# Antibody substitutions against a Microcystis DUF4327 domain-containing protein

Target, the DUF4327 domain-containing protein from Microcystis: MTKQAVAHPMVKFQRKASKWIDAKVVKPSDSIWKLALLYGDEWAYWKQELLDFGFSMQDPLSEVVAVEAWDEE

Starting Fv, numbered sequentially along each chain: VH: QVQLKESGPGLVAPSQSLSITCTVSGFSLTDYSVHWVRQPPGKGLEWLGVIFISGYTAYNSALMSRLSINRDNSKSQVFLKLNSLQTDDTAIYYCARVGWLGESWSVYWGQGTLVTVSA VL: DIQMTQSPASLSASVGETVTITCRASENIKNRLAWYQHKQGKSPQLLVYNADNLEEGVPSRFSGSGSGTQFSLKINSLQPEDFGSYYCQHNFNGRRTFGGGTKLEIK

The predicted pose of the binder on its target:
């Protein structure tokens, strides 16, 4: 099974969201929309990735950070 | 003006490889994901895989050992490759742009291309 | 992969009847469920997204409902142009799975 050259984008998002939660910038119960201001210019990209992976902007951040495995390859 | 068009070989022998090109226009591959779907004659739709805006790929588990998806963003092309063809790989193959435009879900399909796997 | 179990596999109905097609997911997919119509010789056509949102241009006699693992597509007052195949598809977790399909025959 060939590994991809591109890292899974949701792993990157999850790590950053976890760091902001640990730093108390946002709460796990906050909606994903809350991150829009923190991302700034990058938000259009991440919004599309999140929607592609089945998240709603109203979903709580805890739903993203709770995912233990993104792929079943 | 969003358009997708599949281009494939038509007829291919078993054990060989299938290559299909999806040429897109009206959008950038860095902005929308592209999915591949097929339908064997007389059977249902089967999702094959996706290339996301990041370039990350995911595949139908039943086919992933034989299937790869690649793209060339500068040529606005997405490529499907399916190895070790069998006759039950005969199908109409579609590419589709899937994503959100504003708050709405949108799906644009190519017209499909028939690939027949026959000795 | 998340499995989608669609029923019935085929359905015959008369013009003017109301029919319901069901789809069950093997795990919670929230509202991430789409319904497609596929007529022979054409590309698939989106009818409903996110379980109950009707796509633009789709007649209001179509409606979707459900969440979690149980979903339905309802077609009121069946018309001759409604014959064809219907598929549910989840879009949860970045991957997709179609249901097995329902062939709707008018008659």
């Amino acid at each position: 099974m060939t590994k991809q050259a591109v890292a899974h984008p949701m792993v990157k998002f999850q790590r950053k969201a976890s760091k902001w939660i640990d730093a108390k910038v946002v709460k796990p119960s906050d909606s994903i929309w809350k991150l829009a201001l923190l991302y700034g210019d990058e938000w259009a990209y991440w919004k599309q990735e999140l929607l592609d992976f089945g998240f709603s902007m109203q979903d709580p951040l805890s739903e993203v950070v709770a995912v233990e495995a993104w792929d079943e390859e | 003006q969003v358009q997708l068009k599949e281009s494939g070989p038509g007829l291919v022998a078993p054990s060989q490889s299938l290559s299909i090109t999806c040429t897109v226009s009206g959008f950038s591959l860095t902005d929308y994901s592209v999915h591949w779907v097929r339908q064997p004659p007389g059977k249902g739709l089967e999702w094959l895989g996706v290339i996301f805006i990041s370039g990350y790929t995911a595949y139908n588990s039943a086919l992933m050992s034989r299937l790869s998806i690649n793209r060339d963003n500068s040529k606005s092309q997405v490529f499907l490759k399916l190895n070790s063809l069998q006759t039950d790989d005969t199908a109409i193959y579609y590419c589709a742009r899937v994503g959100w435009l504003g708050e709405s879900w949108s799906v644009y399909w190519g017209q499909g291309t028939l690939v027949t796997v026959s000795a | 992969d998340i499995q989608m179990t669609q029923s019935p596999a085929s359905l015959s109905a008369s013009v003017g009847e109301t029919v319901t097609i069901t789809c069950r997911a093997s795990e919670n997919i929230k509202n991430r469920l789409a319904w497609y119509q596929h007529k022979q010789g054409k590309s698939p056509q989106l009818l409903v997204y996110n379980a109950d949102n009707l796509e633009e241009g789709v007649p209001s006699r179509f409606s979707g409902s459900g969440s979690g693992t149980q979903f339905s597509l309802k077609i009121n007052s069946l018309q001759p142009e409604d014959f064809g195949s219907y598929y549910c598809q989840h879009n949860f977790n970045g991957r997709r799975t179609f249901g097995g399909g329902t062939k709707l025959e008018i008659k």

Every structure and binding outcome here comes from computation, and nothing has been measured.

## Trial 1

VH Phe52Trp, Ile53Leu and Leu101Glu together are predicted to impair binding severely. In the starting design, which remains the parent, VH Phe52 rests against target Asp52 and Phe53, VH Ile53 meets target Tyr45 and Glu49, and VH Leu101 has no lasting contact. The variant cannot be placed reliably, so the responsible substitution is unclear.

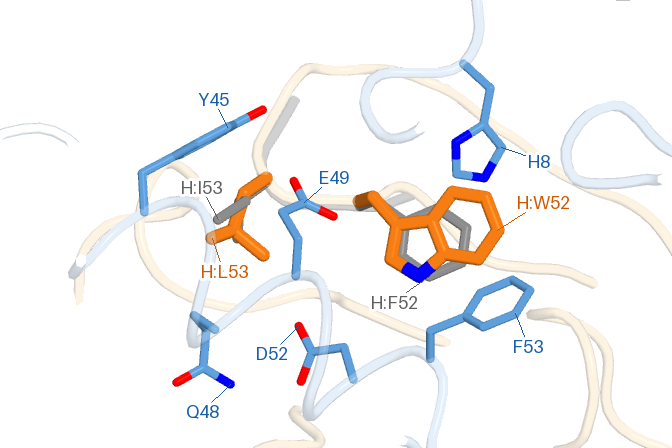
VH Phe52Trp and Ile53Leu near target Tyr45, Glu49, Asp52 and Phe53, with old side chains gray, new ones orange and target residues blue. Here and below, any dashes link polar atoms that lie close in one sampled model; some don't hold up in repeat predictions, and the text doesn't count them.

## Trial 2

With VH Gly99Ala, predicted affinity decreases sharply. The glycine only grazes target Gln48, yet alanine leaves no dependable binding mode. The loop may need glycine's small size or backbone freedom.

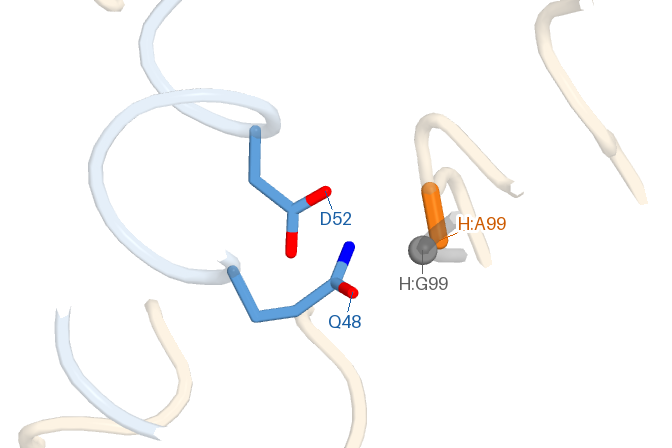
VH Gly99Ala beside target Gln48 and Asp52.

## Trial 3

VH Leu101Ile and Trp105Met with VL Glu55Ala are predicted to improve binding, and this variant becomes the parent. None of these positions contacts the target steadily, before or after. Elsewhere, target Glu73 gains a salt bridge with VL Arg95 but also nears the like-charged VL Asp1. The benefit may be indirect.

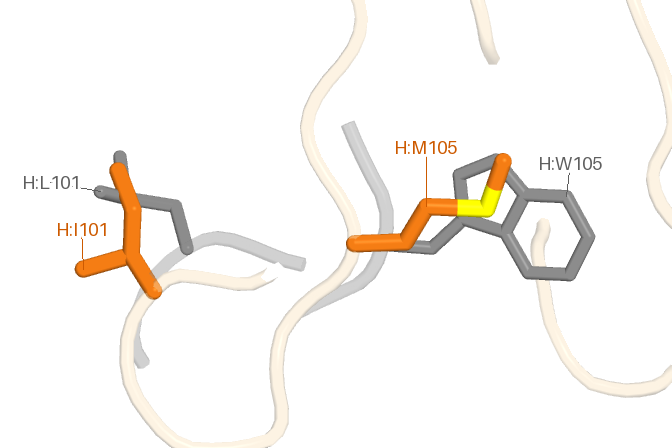
VH Trp105Met and Leu101Ile, with no target residue close enough to draw.

## Trial 4

VH Thr57Ala and Val98Thr leave predicted affinity about unchanged, so the parent stays. VH Ala57 keeps the backbone hydrogen bond to target Gln4 but loses the side-chain one, while VH position 98 still brushes target Asp52. Both VL interactions with target Glu73 disappear, suggesting that they add little on balance.

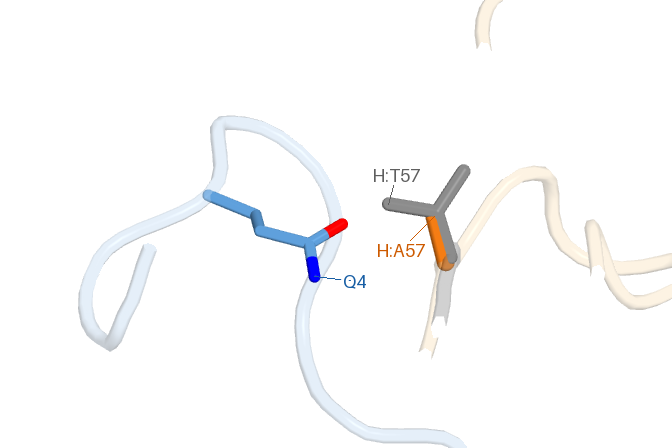
VH Thr57Ala beside target Gln4.

## Trial 5

Combining VH Tyr32Arg, Tyr56Trp and Gly102Asn is predicted to destabilize the complex. VH Tyr56 lies against target Gln4, Val6, His8 and Pro9, whereas tryptophan retains only His8. VH Arg32 gains a glancing contact with target Gln48, and VH Asn102 loses glycine's light touch on target Lys47 and Leu51. A poorer fit of the larger ring is plausible, though not tested alone.

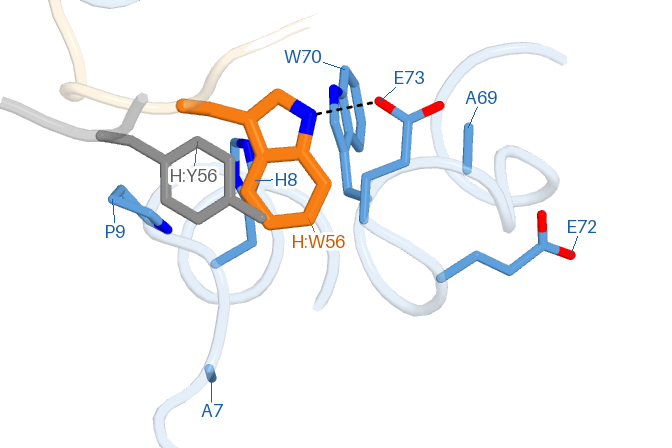
VH Tyr56Trp near target Ala7, His8 and Pro9.

## Trial 6

Predicted affinity increases with VH Thr57Ala and VL Arg96Asn, and both are carried forward. VH position 57 loses its hydrogen bonds to target Gln4, and VL position 96 its bond to the target Asp52 backbone. VL Asn91 now bonds to that backbone, and VL Asn93 meets target Trp70. Since the VH substitution also appeared in the neutral trial 4, a rearranged VL CDR3 is the likelier, though unproven, explanation.

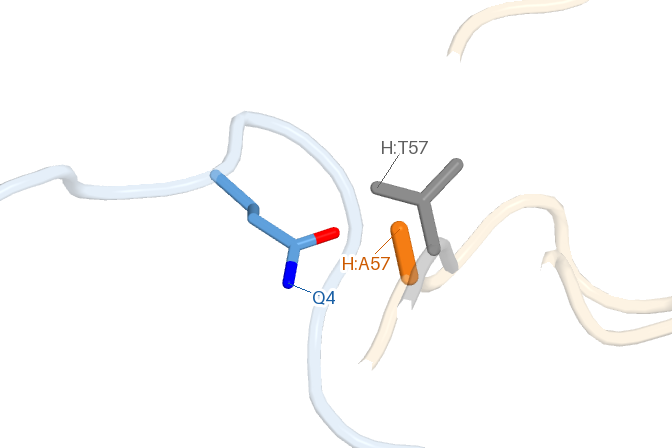
VH Thr57Ala with target Gln4.

## Trial 7

VH Ser33Tyr is predicted to destabilize the complex greatly. Serine just reaches target Asp52, and with tyrosine no convincing complex emerges. There is probably too little room for an aromatic ring.

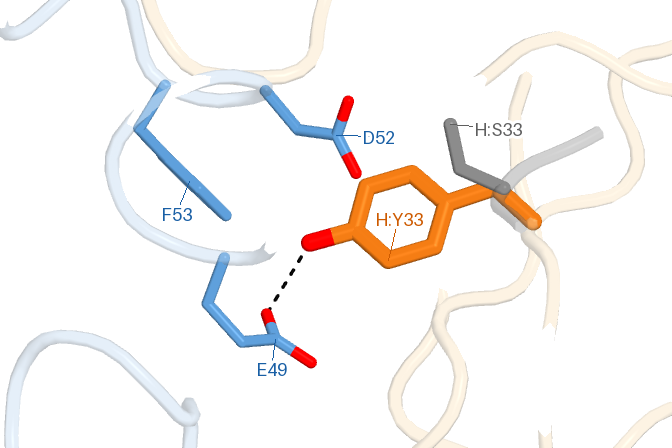
VH Ser33Tyr near target Glu49, Asp52 and Phe53.

## Trial 8

VL Gly94Phe and Arg95Phe are predicted to impair binding heavily. In the parent, VL Gly94 forms a backbone-to-backbone hydrogen bond with target Phe53, and VL Arg95 lies against target Glu72. The variant's placement is uncertain. Adjacent bulky rings may distort the loop, and they remove a positive charge beside an acidic surface.

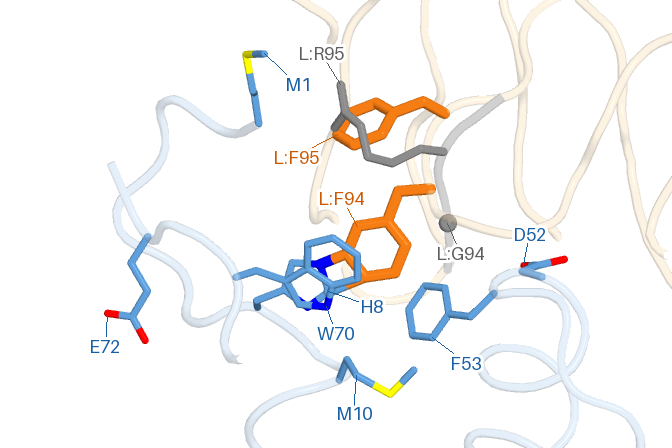
VL Gly94Phe and Arg95Phe near target Phe53, Trp70 and Glu72.

## Trial 9

With VH Ile53His plus VL Arg32Asn and Asn93Gly, predicted affinity decreases steeply. VH His53 keeps isoleucine's contacts with target Tyr45, Gln48 and Glu49. VL Asn32 still holds target Gly54 but lacks arginine's salt bridges to target Asp59 and Glu63, while VL Gly93 gives up target Trp70. Lost charge pairing and packing may both contribute, along with hydrogen bonds lost nearby.

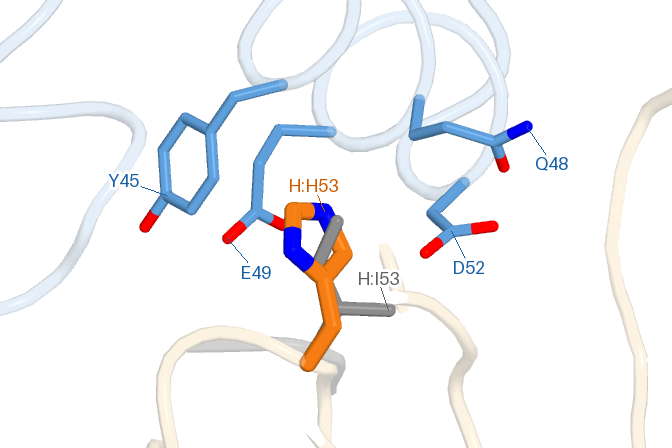
VH Ile53His near target Tyr45, Gln48 and Glu49.

## Trial 10

VH Asp31Asn, Ser33Tyr and Phe52Pro are predicted to destabilize the complex severely. The parent residues respectively skim target Gln48, skim target Asp52, and press against target Asp52 and Phe53. The variant has no trustworthy placement. The tyrosine could suffice, as in trial 7, and proline also removes an aromatic contact.

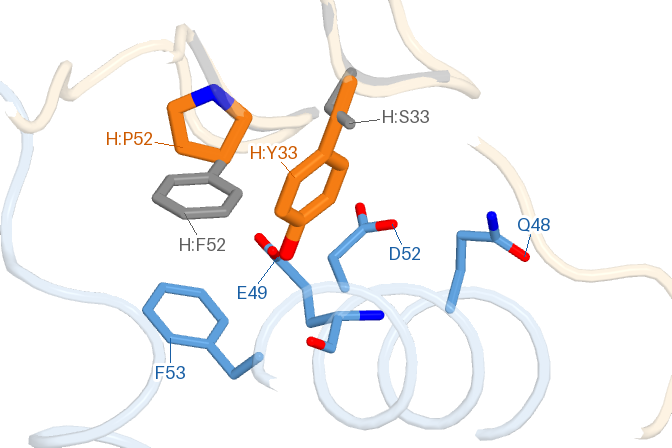
VH Ser33Tyr and Phe52Pro laid onto the parent's pose, near target Glu49, Asp52 and Phe53.

## Trial 11

On its own, VH Phe52Asn is predicted to impair binding greatly. Asparagine trades packing against target Asp52 and Phe53 for a hydrogen bond to target Glu49, while VH Ser54 loses its bonds to that glutamate. A small polar group apparently cannot replace the ring, despite new contacts elsewhere with target Lys3 and Ala7.

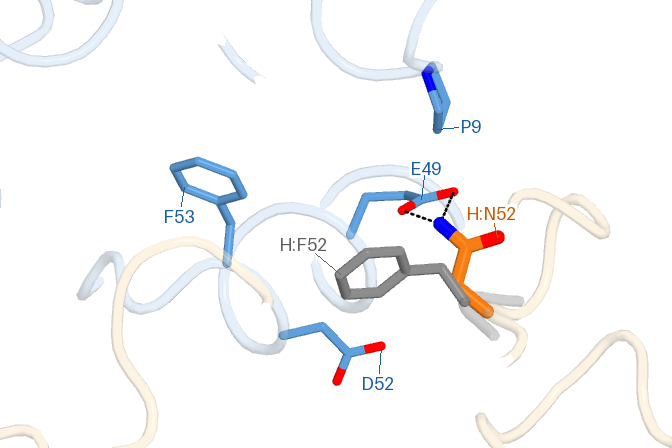
VH Phe52Asn near target Glu49, Asp52 and Phe53.

## Trial 12

Predicted affinity decreases sharply with VH Ile53Asn, VH Trp100Thr and VL Asn93Val. VH Asn53 loses target Tyr45 and Gln48. VH Thr100 keeps target Leu51 but hydrogen-bonds to target Gln48 instead of Asp52. VL Val93 adds packing against target Phe53 and Phe55, so the VH changes may be masking a useful VL contact.

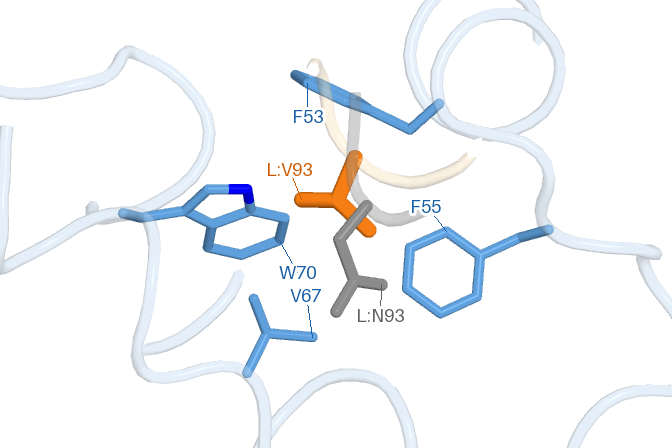
VL Asn93Val near target Phe53, Phe55, Val67 and Trp70.

## Trial 13

VH Phe52Arg is predicted to destabilize the complex. Arginine keeps contact with target Phe53 and forms a salt bridge with target Asp71, but leaves target Asp52. VH Ser54 again loses its bonds to target Glu49. The long side chain may replace some of the ring's packing, which would explain a smaller penalty than asparagine's.

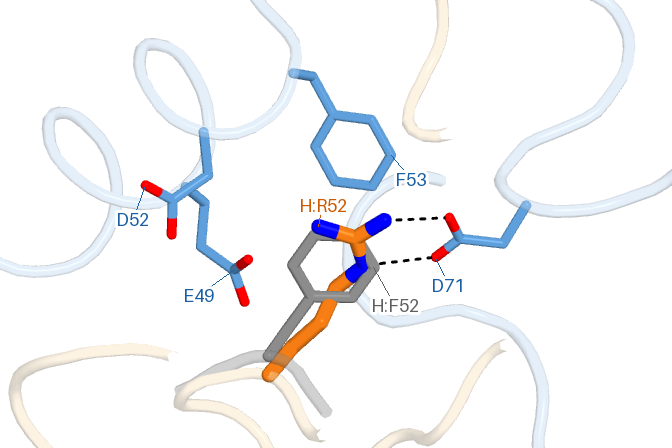
VH Phe52Arg near target Asp52, Phe53 and Asp71.

## Trial 14

Together, VH Ile53Leu, VH Ala57Lys and VL Lys30Arg are predicted to impair binding. VH Leu53 keeps the same partners, VH Lys57 makes a backbone hydrogen bond to target Gln4, and VL Arg30 pairs with target Asp59 as well as Glu63. These contacts do not explain the decline. It may reflect the hydrogen bonds that VL Asn91 and Gly94 lose with the backbone of target Asp52 and Phe53.

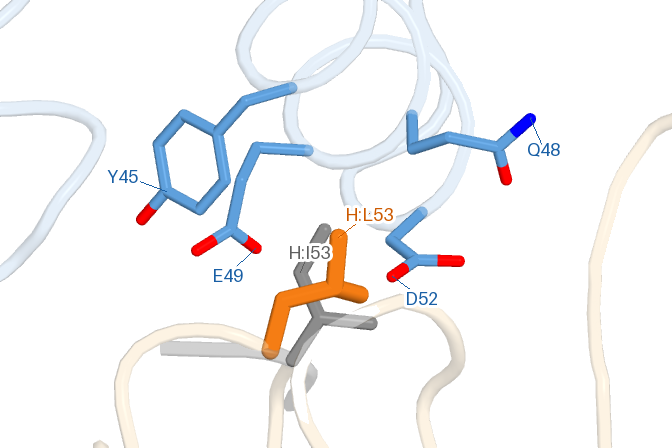
VH Ile53Leu near target Tyr45, Gln48 and Glu49.

## Trial 15

VL Asn93Leu is predicted to stabilize the complex and joins the parent. Leucine preserves the backbone hydrogen bond with target Phe53 and the contact with target Trp70, and also reaches target Phe55 and Val67. This hydrophobic patch probably suits a nonpolar side chain better than an amide, consistent with valine's added packing in trial 12.

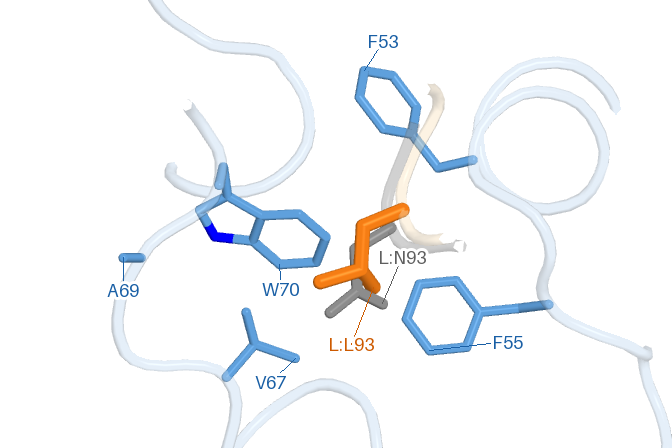
VL Asn93Leu near target Phe53, Phe55, Val67 and Trp70.

## Trial 16

With VH Ser54Asn and VL Arg32Lys, predicted affinity decreases. VH Asn54 exchanges serine's hydrogen bonds to target Glu49 for one to the target Ala7 backbone. VL Lys32 still bonds to target Gly54 and adds a bond to target Ser56, but loses the salt bridge with target Asp59. Losing either acidic partner could account for the result.

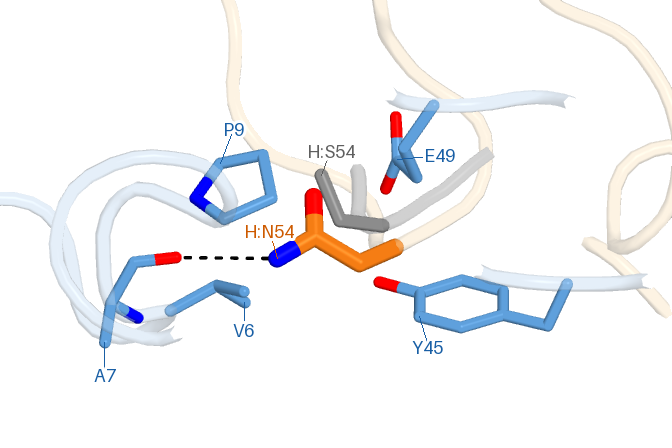
VH Ser54Asn near target Val6, Ala7, Pro9 and Glu49.

## The resulting design

The best design, from trial 15, carries VH Thr57Ala, Leu101Ile and Trp105Met with VL Glu55Ala, Asn93Leu and Arg96Asn. Its predicted affinity is far higher than the starting design's, and its interface is modelled with confidence.

Final Fv: VH: QVQLKESGPGLVAPSQSLSITCTVSGFSLTDYSVHWVRQPPGKGLEWLGVIFISGYAAYNSALMSRLSINRDNSKSQVFLKLNSLQTDDTAIYYCARVGWIGESMSVYWGQGTLVTVSA VL: DIQMTQSPASLSASVGETVTITCRASENIKNRLAWYQHKQGKSPQLLVYNADNLAEGVPSRFSGSGSGTQFSLKINSLQPEDFGSYYCQHNFLGRNTFGGGTKLEIK

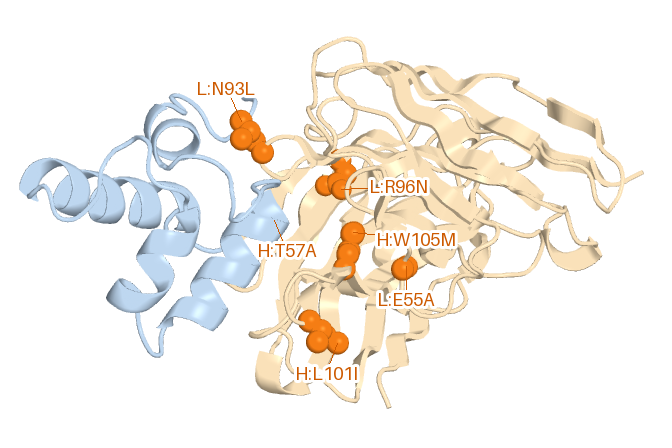
The final complex, with the target pale blue, the binder pale orange and substituted side chains as orange spheres.

## What this target wants

In VH, the predictions favor Phe52 against target Asp52 and Phe53. With less direct evidence, they favor nonpolar Ile53 against target Tyr45, Ser54 hydrogen-bonding to target Glu49, aromatic Tyr56 over target Val6, His8 and Pro9, and bulky Trp100 against target Gln48, Leu51 and Asp52.

In VL, they favor leucine at position 93 on the hydrophobic patch of target Phe55, Val67 and Trp70, the only gain traced to a single substitution. Positive side chains complement the acidic surface: VL Lys30 and Arg32 near target Asp59 and Glu63, and VL Arg95 at target Glu72. Hydrogen bonds from VL CDR3 to the backbone of target Asp52 and Phe53 also appear worth preserving.

The predictions argue against enlarging VH Gly99, putting a large ring at VH position 33, placing phenylalanines together at VL positions 94 and 95, or trading the VH Phe52 ring for a hydrogen bond or salt bridge.